# Tuning an antibody against a DUF1330 domain-containing protein

The starting design is an antibody Fv that sits against a helix and an adjoining loop of its target, a DUF1330 domain-containing protein.

Target sequence: MKAYAVAFVRKCELNTEIVEYLQRIDATMDPFEGRFVAHGGGAENVEGEAAMDVIVIEFPSREQLRGWWNSPEYQQIKPLRTNNMDADILFVDGVPAGYRGADSLKH

Starting design: VH: QVQLVQSGGEVKKPGASVKVSCKASGYISTDDLASWVRQAPGQGLEWMGWIQYSGGSTNYEQKFQGRVTMTTDTSTGTAYMELRSLTSDDTAVYYCARAFYFELKGTILIIMNVWGQGTTVTVSS VL: DIQLTQSPDSLAVSLGERATINCKSSQSLLDSDNNMNLLAWYQQKPGQPPKLLIYWASKRESGVPDRFSGSGSGTDFTLTISSLQAEDVAVYYCQQSYSETFTFGGGTKVDIK

The predicted pose of the binder on its target:
């Protein structure tokens, strides 16, 4: 079952550290089959409090997502982002194939 | 955390060539440049050119075209600058610098943010 | 070629006082698509390589003390050291990356008065 790292970005400034982070992040994700689903495409606030942007990275499983997050390769570059980005980051699981909203009522 | 270490100083006669190496330790992006800048005694900085680590694309300052050759060995993270037909006017400290190279909204942005220690080349008869 | 003219050629400033260095470009360094001025400032202490201080006219490189600031736009740029320290004795250079051919200013020597 797929899993997602979701960042709700309040502030991020482009600088040499963010440039390096962006150049290196794909190589950290590749061993875990991570891929960007949303990045830099703009966020439209349609209801509630605004976020400046939303970043979504998809992994094949929660195990792969946590493997990436805890990997030495990602941890080495993580400060390049955290020094320069103000965001909340969550991990969420996806749903099974064929899942519909009413299924949440079962059990 | 990138560090650049250059080859040692050299003494040359007029008409000779010199080849200076610049080895990077730490992360180098394939898009990064090795830029070469020299400084004659008591003088300012003079940009000579750059080479891109991947693919070997070069951009030489016109003054040096025909006399300079820049190369890289991407397997070792080493850049080289060779200057031929030396004269006493070429006596200088030669620096390498790593530059970020990336495109943003159709503009190429370049930032020389890490410098080697310099290599003194003395040209005397 | 884009020419950069620095002024003054040298200055002496008392410890703790403000030092101001100017750089004038023969043409605009403003990239209007990104609203960025493609000018950098370097510090070079005696016997050392240059060190990047400021890029894009006003963005401070990581690890550079906040007493260093850059300002200006278009053709006129300023490096300011708000409170000069002994370790700030150096030659300062501006550099443009607007054209494919980089150029440096002539340098400004800063000494303690």
């Amino acid at each position: 079952m797929k899993a997602y790292a979701v960042a709700f970005v309040r502030k991020c400034e482009l600088n040499t550290e963010i440039v390096e982070y962006l150049q290196r992040i794909d190589a950290t994700m590749d061993p875990f089959e991570g891929r960007f689903v949303a990045h830099g495409g703009g966020a439209e606030n349609v209801e509630g409090e605004a976020a400046m942007d939303v970043i979504v990275i998809e992994f094949p499983s929660r195990e792969q997502l946590r493997g990436w997050w805890n990997s030495p390769e990602y941890q080495q570059i993580k400060p390049l982002r955290t020094n320069n980005m103000d965001a909340d980051i969550l991990f969420v699981d996806g749903v099974p194939a064929g899942y519909r909203g009413a299924d949440s009522l079962k059990h | 955390q990138v560090q650049l270490v250059q080859s040692g100083g050299e003494v040359k006669k007029p008409g000779a060539s010199v080849k200076v190496s610049c080895k990077a330790s730490g992360y180098i992006s394939t898009d990064d440049l090795a830029s070469w800048v020299r400084q004659a005694p008591g003088q300012g900085l003079e940009w000579m050119g750059w080479i891109q680590y991947s693919g070997g694309s070069t951009n030489y300052e016109q003054k040096f075209q025909g006399r300079v050759t820049m190369t890289t060995d991407t397997s070792t993270g080493t850049a080289y600058m060779e200057l031929r037909s030396l004269t006493s006017d070429d006596t200088a400290v030669y620096y390498c610098a790593r530059a970020f190279y990336f495109e943003l909204k159709g503009t190429i942005l370049i930032i020389m943010n890490v410098w080697g220690q310099g290599t003194t080349v003395t040209v005397s008869s | 070629d884009i020419q950069l003219t620095q002024s003054p050629d040298s200055l002496a400033v008392s410890l703790g006082e403000r030092a101001t260095i100017n750089c004038k470009s023969s043409q605009s360094l403003l990239d209007s698509d990104n609203n960025m001025n493609l000018l950098a400032w370097y510090q070079q202490k005696p016997g050392q390589p240059p060190k990047l201080l400021i890029y894009w006219a006003s963005k401070r490189e990581s690890g550079v003390p906040d007493r260093f600031s850059g300002s200006g736009s278009g053709t006129d740029f300023t490096l300011t050291i708000s409170s000069l320290q002994a370790e700030d004795v150096a030659v300062y250079y501006c550099q443009q990356s607007y054209s494919e051919t980089f150029t440096f200013g002539g340098g400004t020597k800063v000494d303690i008065k």

Residues are numbered sequentially along each chain, without an antibody numbering scheme. In CDR-H3, heavy-chain Phe100, Phe102 and Ile111 together cover target Thr16, Val19 and Glu20, while heavy-chain Tyr27 meets target Arg24 farther along the helix. Light-chain Tyr55 and Glu61 both hydrogen-bond to target Thr16. Light-chain Trp56 and Ser62 rest against target Leu14 and Glu17 respectively, and light-chain Lys59 forms a salt bridge with target Glu13.

Every structure and binding effect here comes from computation, not experiment.

## Heavy-chain S29R

I'd call S29R a big loser for predicted binding. Heavy-chain Ser29, in CDR-H1, only grazes target Gln23. Arginine hydrogen-bonds to it, and light-chain Trp56 picks up a contact with target Asn15. Those gains don't explain the drop, though a long, positive side chain may be unwelcome near target Arg24. The starting design remains the baseline.

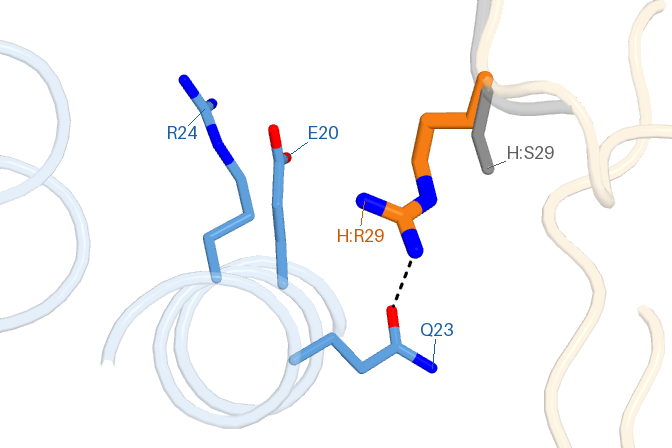
Heavy-chain S29R near target Glu20, Gln23 and Arg24, with the old binder overlaid on the new pose, the old side chain gray, the new one orange and target residues blue. In every panel, a dashed line is a polar contact in that particular model; the text goes by what most predictions agree on, which may be fewer bonds.

## Heavy-chain S29N

With S29N, the complex is predicted to form about as readily as before. Asparagine reaches a little farther than serine and settles against target Gln23, but the fuller contact brings no clear benefit. Serine stays.

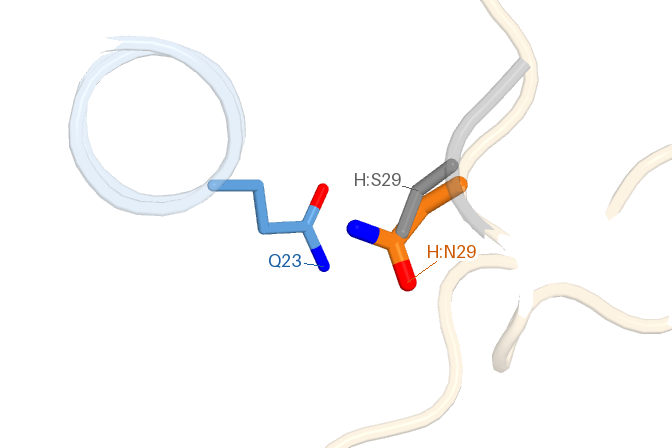
Heavy-chain S29N beside target Gln23.

## Heavy-chain Y101N + I111F + light-chain S62V

The prediction for Y101N + I111F + S62V against this target: unfavorable. Heavy-chain position 101 still skims target Gln23, heavy-chain 111 still lies against target Thr16, and light-chain 62 still meets target Glu17. Heavy-chain Phe100 even adds contact with Gln23. The contacts neither explain the loss nor single out a culprit, and all three substitutions are dropped.

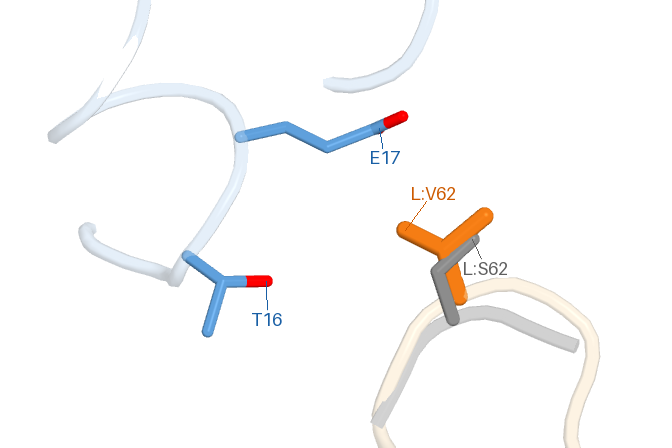
Light-chain S62V with target Thr16 and Glu17.

## Heavy-chain F100L

The short version for F100L: better predicted binding. Heavy-chain Phe100 spans target Thr16, Val19 and Glu20, whereas leucine keeps only Thr16. Next door, however, heavy-chain Tyr101 gains a backbone hydrogen bond to target Gln23. Trading a rigid ring for a smaller hydrophobic side chain may let CDR-H3 settle more comfortably on the helix. F100L joins the baseline.

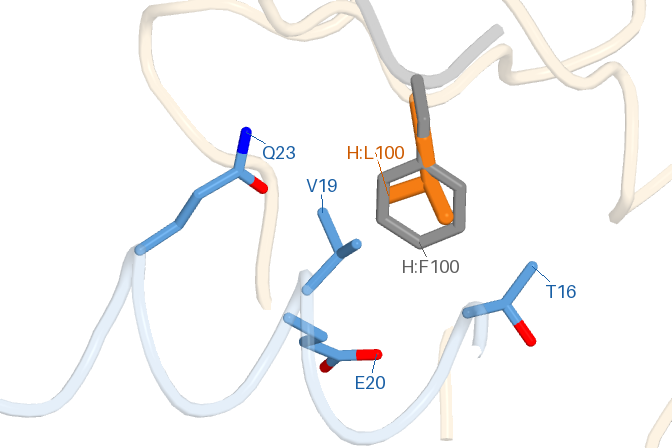
Heavy-chain F100L with target Thr16, Val19, Glu20 and Gln23.

## Heavy-chain F102Y

Next is F102Y, and the predicted call is reduced binding. Either ring at heavy-chain 102 leans on target Val19, and the variant adds contact between light-chain Trp56 and target Asn15. Tyrosine's hydroxyl finds no hydrogen-bond partner on the target, so it may be a polar burden beside a hydrophobic patch. Phenylalanine is kept.

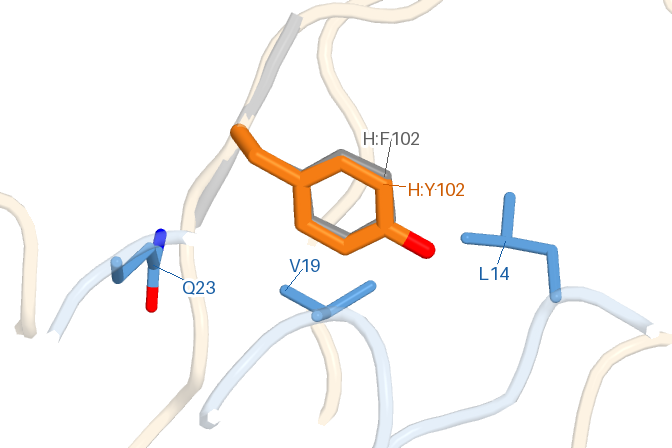
Heavy-chain F102Y with target Leu14, Val19 and Gln23.

## Heavy-chain F102A

The F102A variant is predicted to engage the target far less strongly than the baseline does. Alanine's methyl group scarcely reaches target Val19, and light-chain Glu61 also loses its packing against target Thr16. The phenyl ring appears to supply important hydrophobic cover for Val19, and it stays.

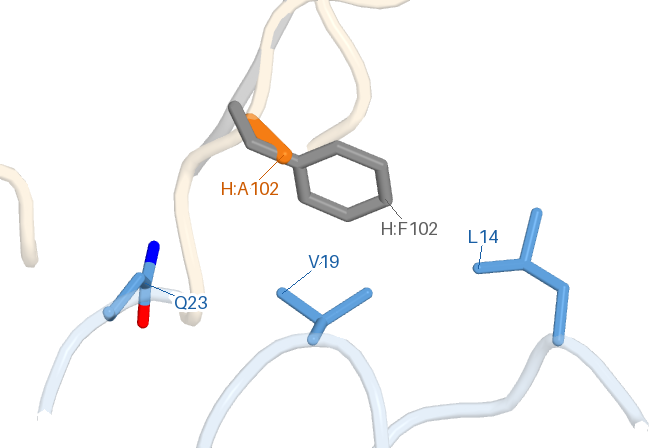
Heavy-chain F102A with target Leu14, Val19 and Gln23.

## Heavy-chain S29F + L104R + light-chain S62H

I'd call S29F + L104R + S62H a winner for predicted binding. In the current baseline, heavy-chain Ser29 already rests on target Gln23, and phenylalanine offers it a broader face. Heavy-chain Arg104 keeps leucine's contact with target Leu14, plausibly through its hydrocarbon stem.

Light-chain Ser62 only brushes target Glu17 at this stage, while histidine presses against it and makes a hydrogen bond, a natural pairing with a carboxylate. That is the most visible change, but the credit belongs to the set. All three enter the baseline alongside F100L.

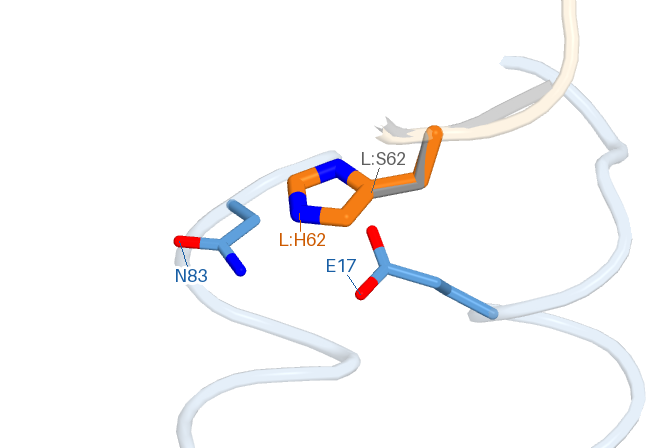
Light-chain S62H with target Glu17 and Asn83.

## Light-chain Y55S

If the binder takes Y55S, the complex is expected to form far less readily. Light-chain Tyr55, although a framework residue, lies across target Asn15 and Thr16 and hydrogen-bonds to the Thr16 backbone. Serine has a hydroxyl too, but is apparently too short, and hardly reaches Thr16.

New contacts elsewhere don't compensate: heavy-chain Leu100 meets target Val19, and light-chain Trp56 and His62 meet target Asn15 and Asn83 respectively. Tyrosine stays.

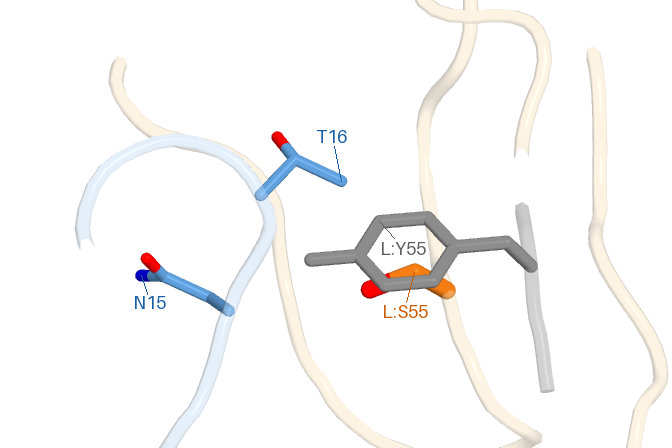
Light-chain Y55S with target Asn15 and Thr16.

## Heavy-chain F29V + light-chain E61Y + H62Y

For F29V + E61Y + H62Y, the computed effect on binding is strongly unfavorable. In the baseline, heavy-chain Phe29 touches target Gln23, while light-chain Glu61 and His62 hydrogen-bond to target Thr16 and Glu17 respectively. The variant cannot be placed reliably on the target, so its contacts are unknown. Adjacent tyrosines might crowd the start of the helix, but the substitutions can't be judged separately. None is kept.

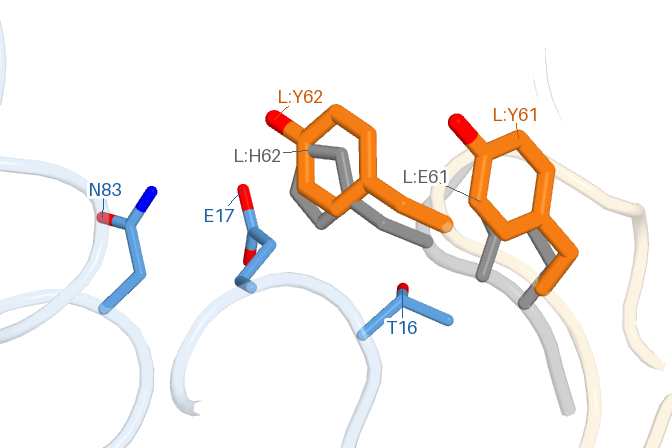
Light-chain E61Y + H62Y with target Thr16, Glu17 and Asn83.

## Heavy-chain G56A

The short version for G56A: likely no change in predicted binding. Neither glycine nor alanine at this CDR-H2 position makes a lasting contact with the target. A hydrogen bond appears between heavy-chain Asp32 and target Gln23 without a clear payoff, and the baseline stands.

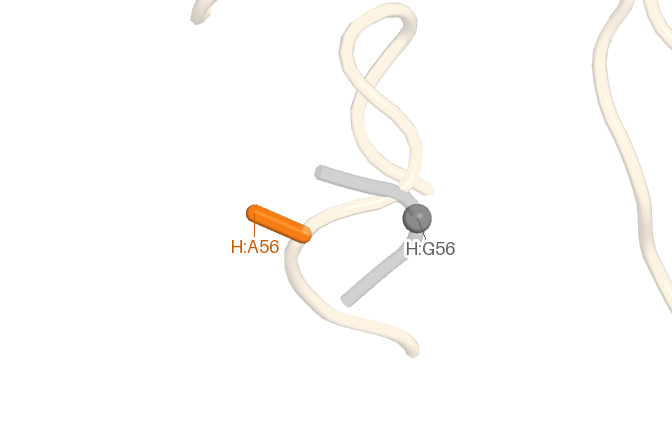
Heavy-chain G56A, with the old binder overlaid on the new pose and no target residue near enough to draw.

## Light-chain Y55F

Looking at Y55F, the predicted call is weaker binding. Phenylalanine preserves the ring's contacts with target Asn15 and Thr16 but loses the hydrogen bond to the Thr16 backbone. The penalty is smaller than with serine, which suggests that both the ring and the hydroxyl it positions contribute. The baseline keeps tyrosine.

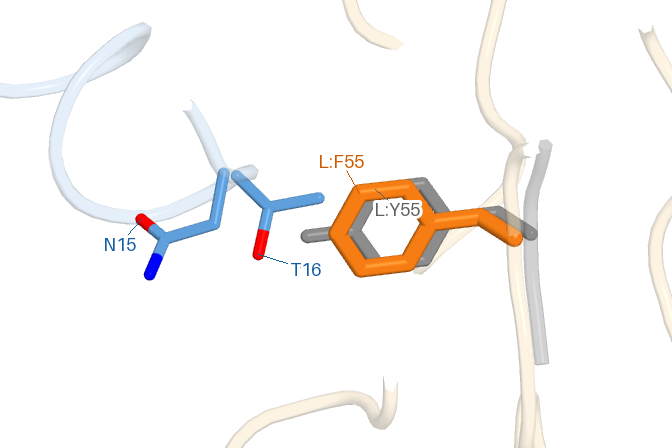
Light-chain Y55F with target Asn15 and Thr16.

## Heavy-chain Y27V + light-chain Y55D + E61A

The Y27V + Y55D + E61A variant is modelled to engage the target far more weakly than the baseline. It removes the heavy-chain ring that lies against target Arg24, plus both light-chain side chains that hydrogen-bond to target Thr16. Losing those bonds is a plausible cause, but no trustworthy pose emerges to show what replaces them. The variant is discarded.

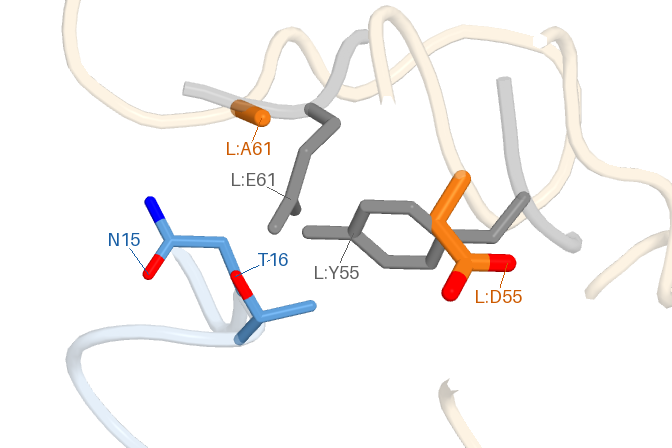
Light-chain Y55D + E61A with target Asn15 and Thr16.

## Heavy-chain F102W

With F102W, the complex is predicted to form less readily. Tryptophan still sits on target Val19, so the contacts alone give no reason. Taken with tyrosine and alanine, the result suggests a site suited to a nonpolar ring of about phenylalanine's size. Heavy-chain Phe102 remains.

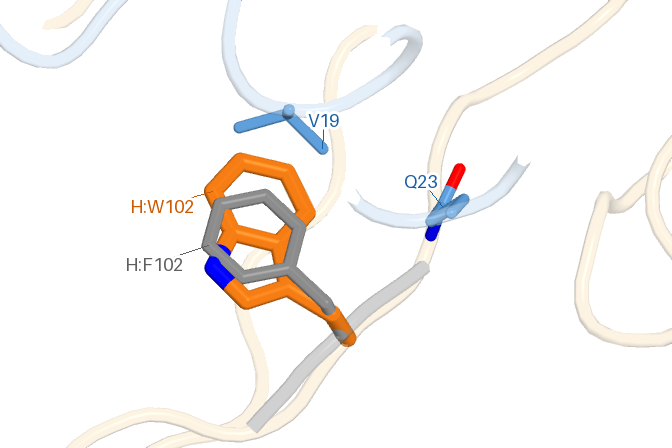
Heavy-chain F102W with target Val19 and Gln23.

## Heavy-chain D32N

The prediction for D32N against this target: favorable. Heavy-chain Asp32, in CDR-H1, makes only glancing contact with target Gln23, whereas asparagine hydrogen-bonds to it. A neutral amide can both donate and accept hydrogen bonds, which may make it the better partner for glutamine. Elsewhere, heavy-chain Leu100 reaches target Val19, and light-chain Lys59 gains a hydrogen bond to the backbone of target Leu14. D32N is carried forward.

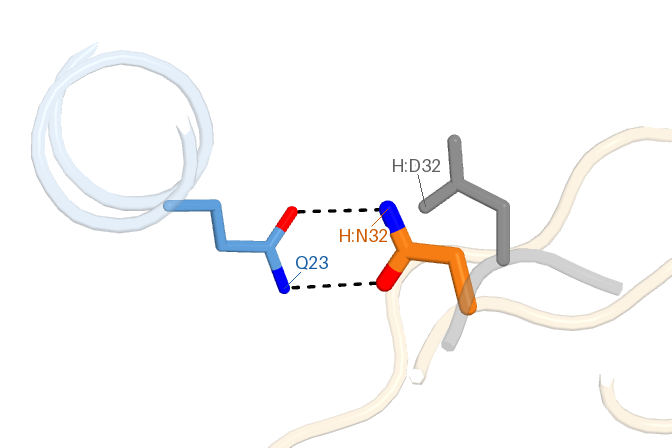
Heavy-chain D32N beside target Gln23.

## The final design

The best design overall carries heavy-chain S29F + D32N + F100L + L104R and light-chain S62H. Its predicted binding is far better than the starting design's, and its interface is modelled with confidence.

Final design: VH: QVQLVQSGGEVKKPGASVKVSCKASGYIFTDNLASWVRQAPGQGLEWMGWIQYSGGSTNYEQKFQGRVTMTTDTSTGTAYMELRSLTSDDTAVYYCARALYFERKGTILIIMNVWGQGTTVTVSS VL: DIQLTQSPDSLAVSLGERATINCKSSQSLLDSDNNMNLLAWYQQKPGQPPKLLIYWASKREHGVPDRFSGSGSGTDFTLTISSLQAEDVAVYYCQQSYSETFTFGGGTKVDIK

In this model, heavy-chain Arg98 forms a salt bridge with target Glu20. Light-chain His62 still lies against target Glu17, though their earlier hydrogen bond no longer appears.

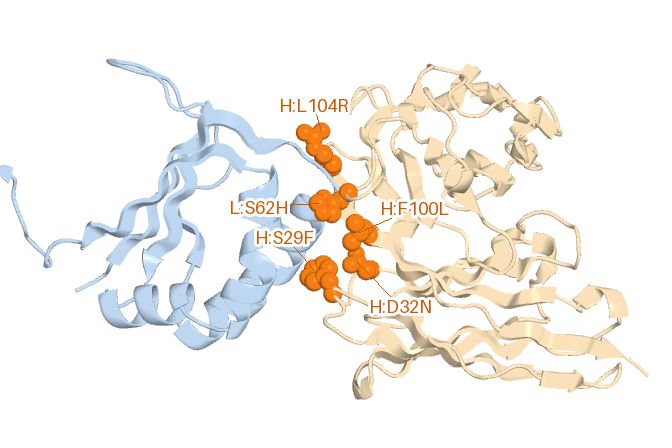
The whole final complex, with the target pale blue, the binder pale orange and side chains that differ from the start shown as orange spheres.

## What this target wants from a binder

The predictions favor a firm hold on target Thr16 and Val19. At Thr16, that means tyrosine at light-chain 55, providing both a ring and a hydroxyl. Light-chain Glu61 and heavy-chain Ile111 support it, although neither is tested alone. At Val19, it means phenylalanine at heavy-chain 102, with leucine preferred over phenylalanine at heavy-chain 100.

Around target Gln23, the predictions favor a neutral amide at heavy-chain 32 and a CDR-H3 backbone close enough to hydrogen-bond. Heavy-chain Phe29 and Arg104 and light-chain His62 are favored as a group, facing target Gln23, Leu14 and Glu17 respectively. Positive side chains at light-chain 59 and heavy-chain 98 complement target Glu13 and Glu20, though no variant probes them.

The predictions argue against arginine at heavy-chain 29, against shrinking or enlarging the side chain at heavy-chain 102, and against stripping the ring or hydroxyl from light-chain Tyr55. They also caution against chasing contacts for their own sake, since several variants add some and still lose predicted affinity.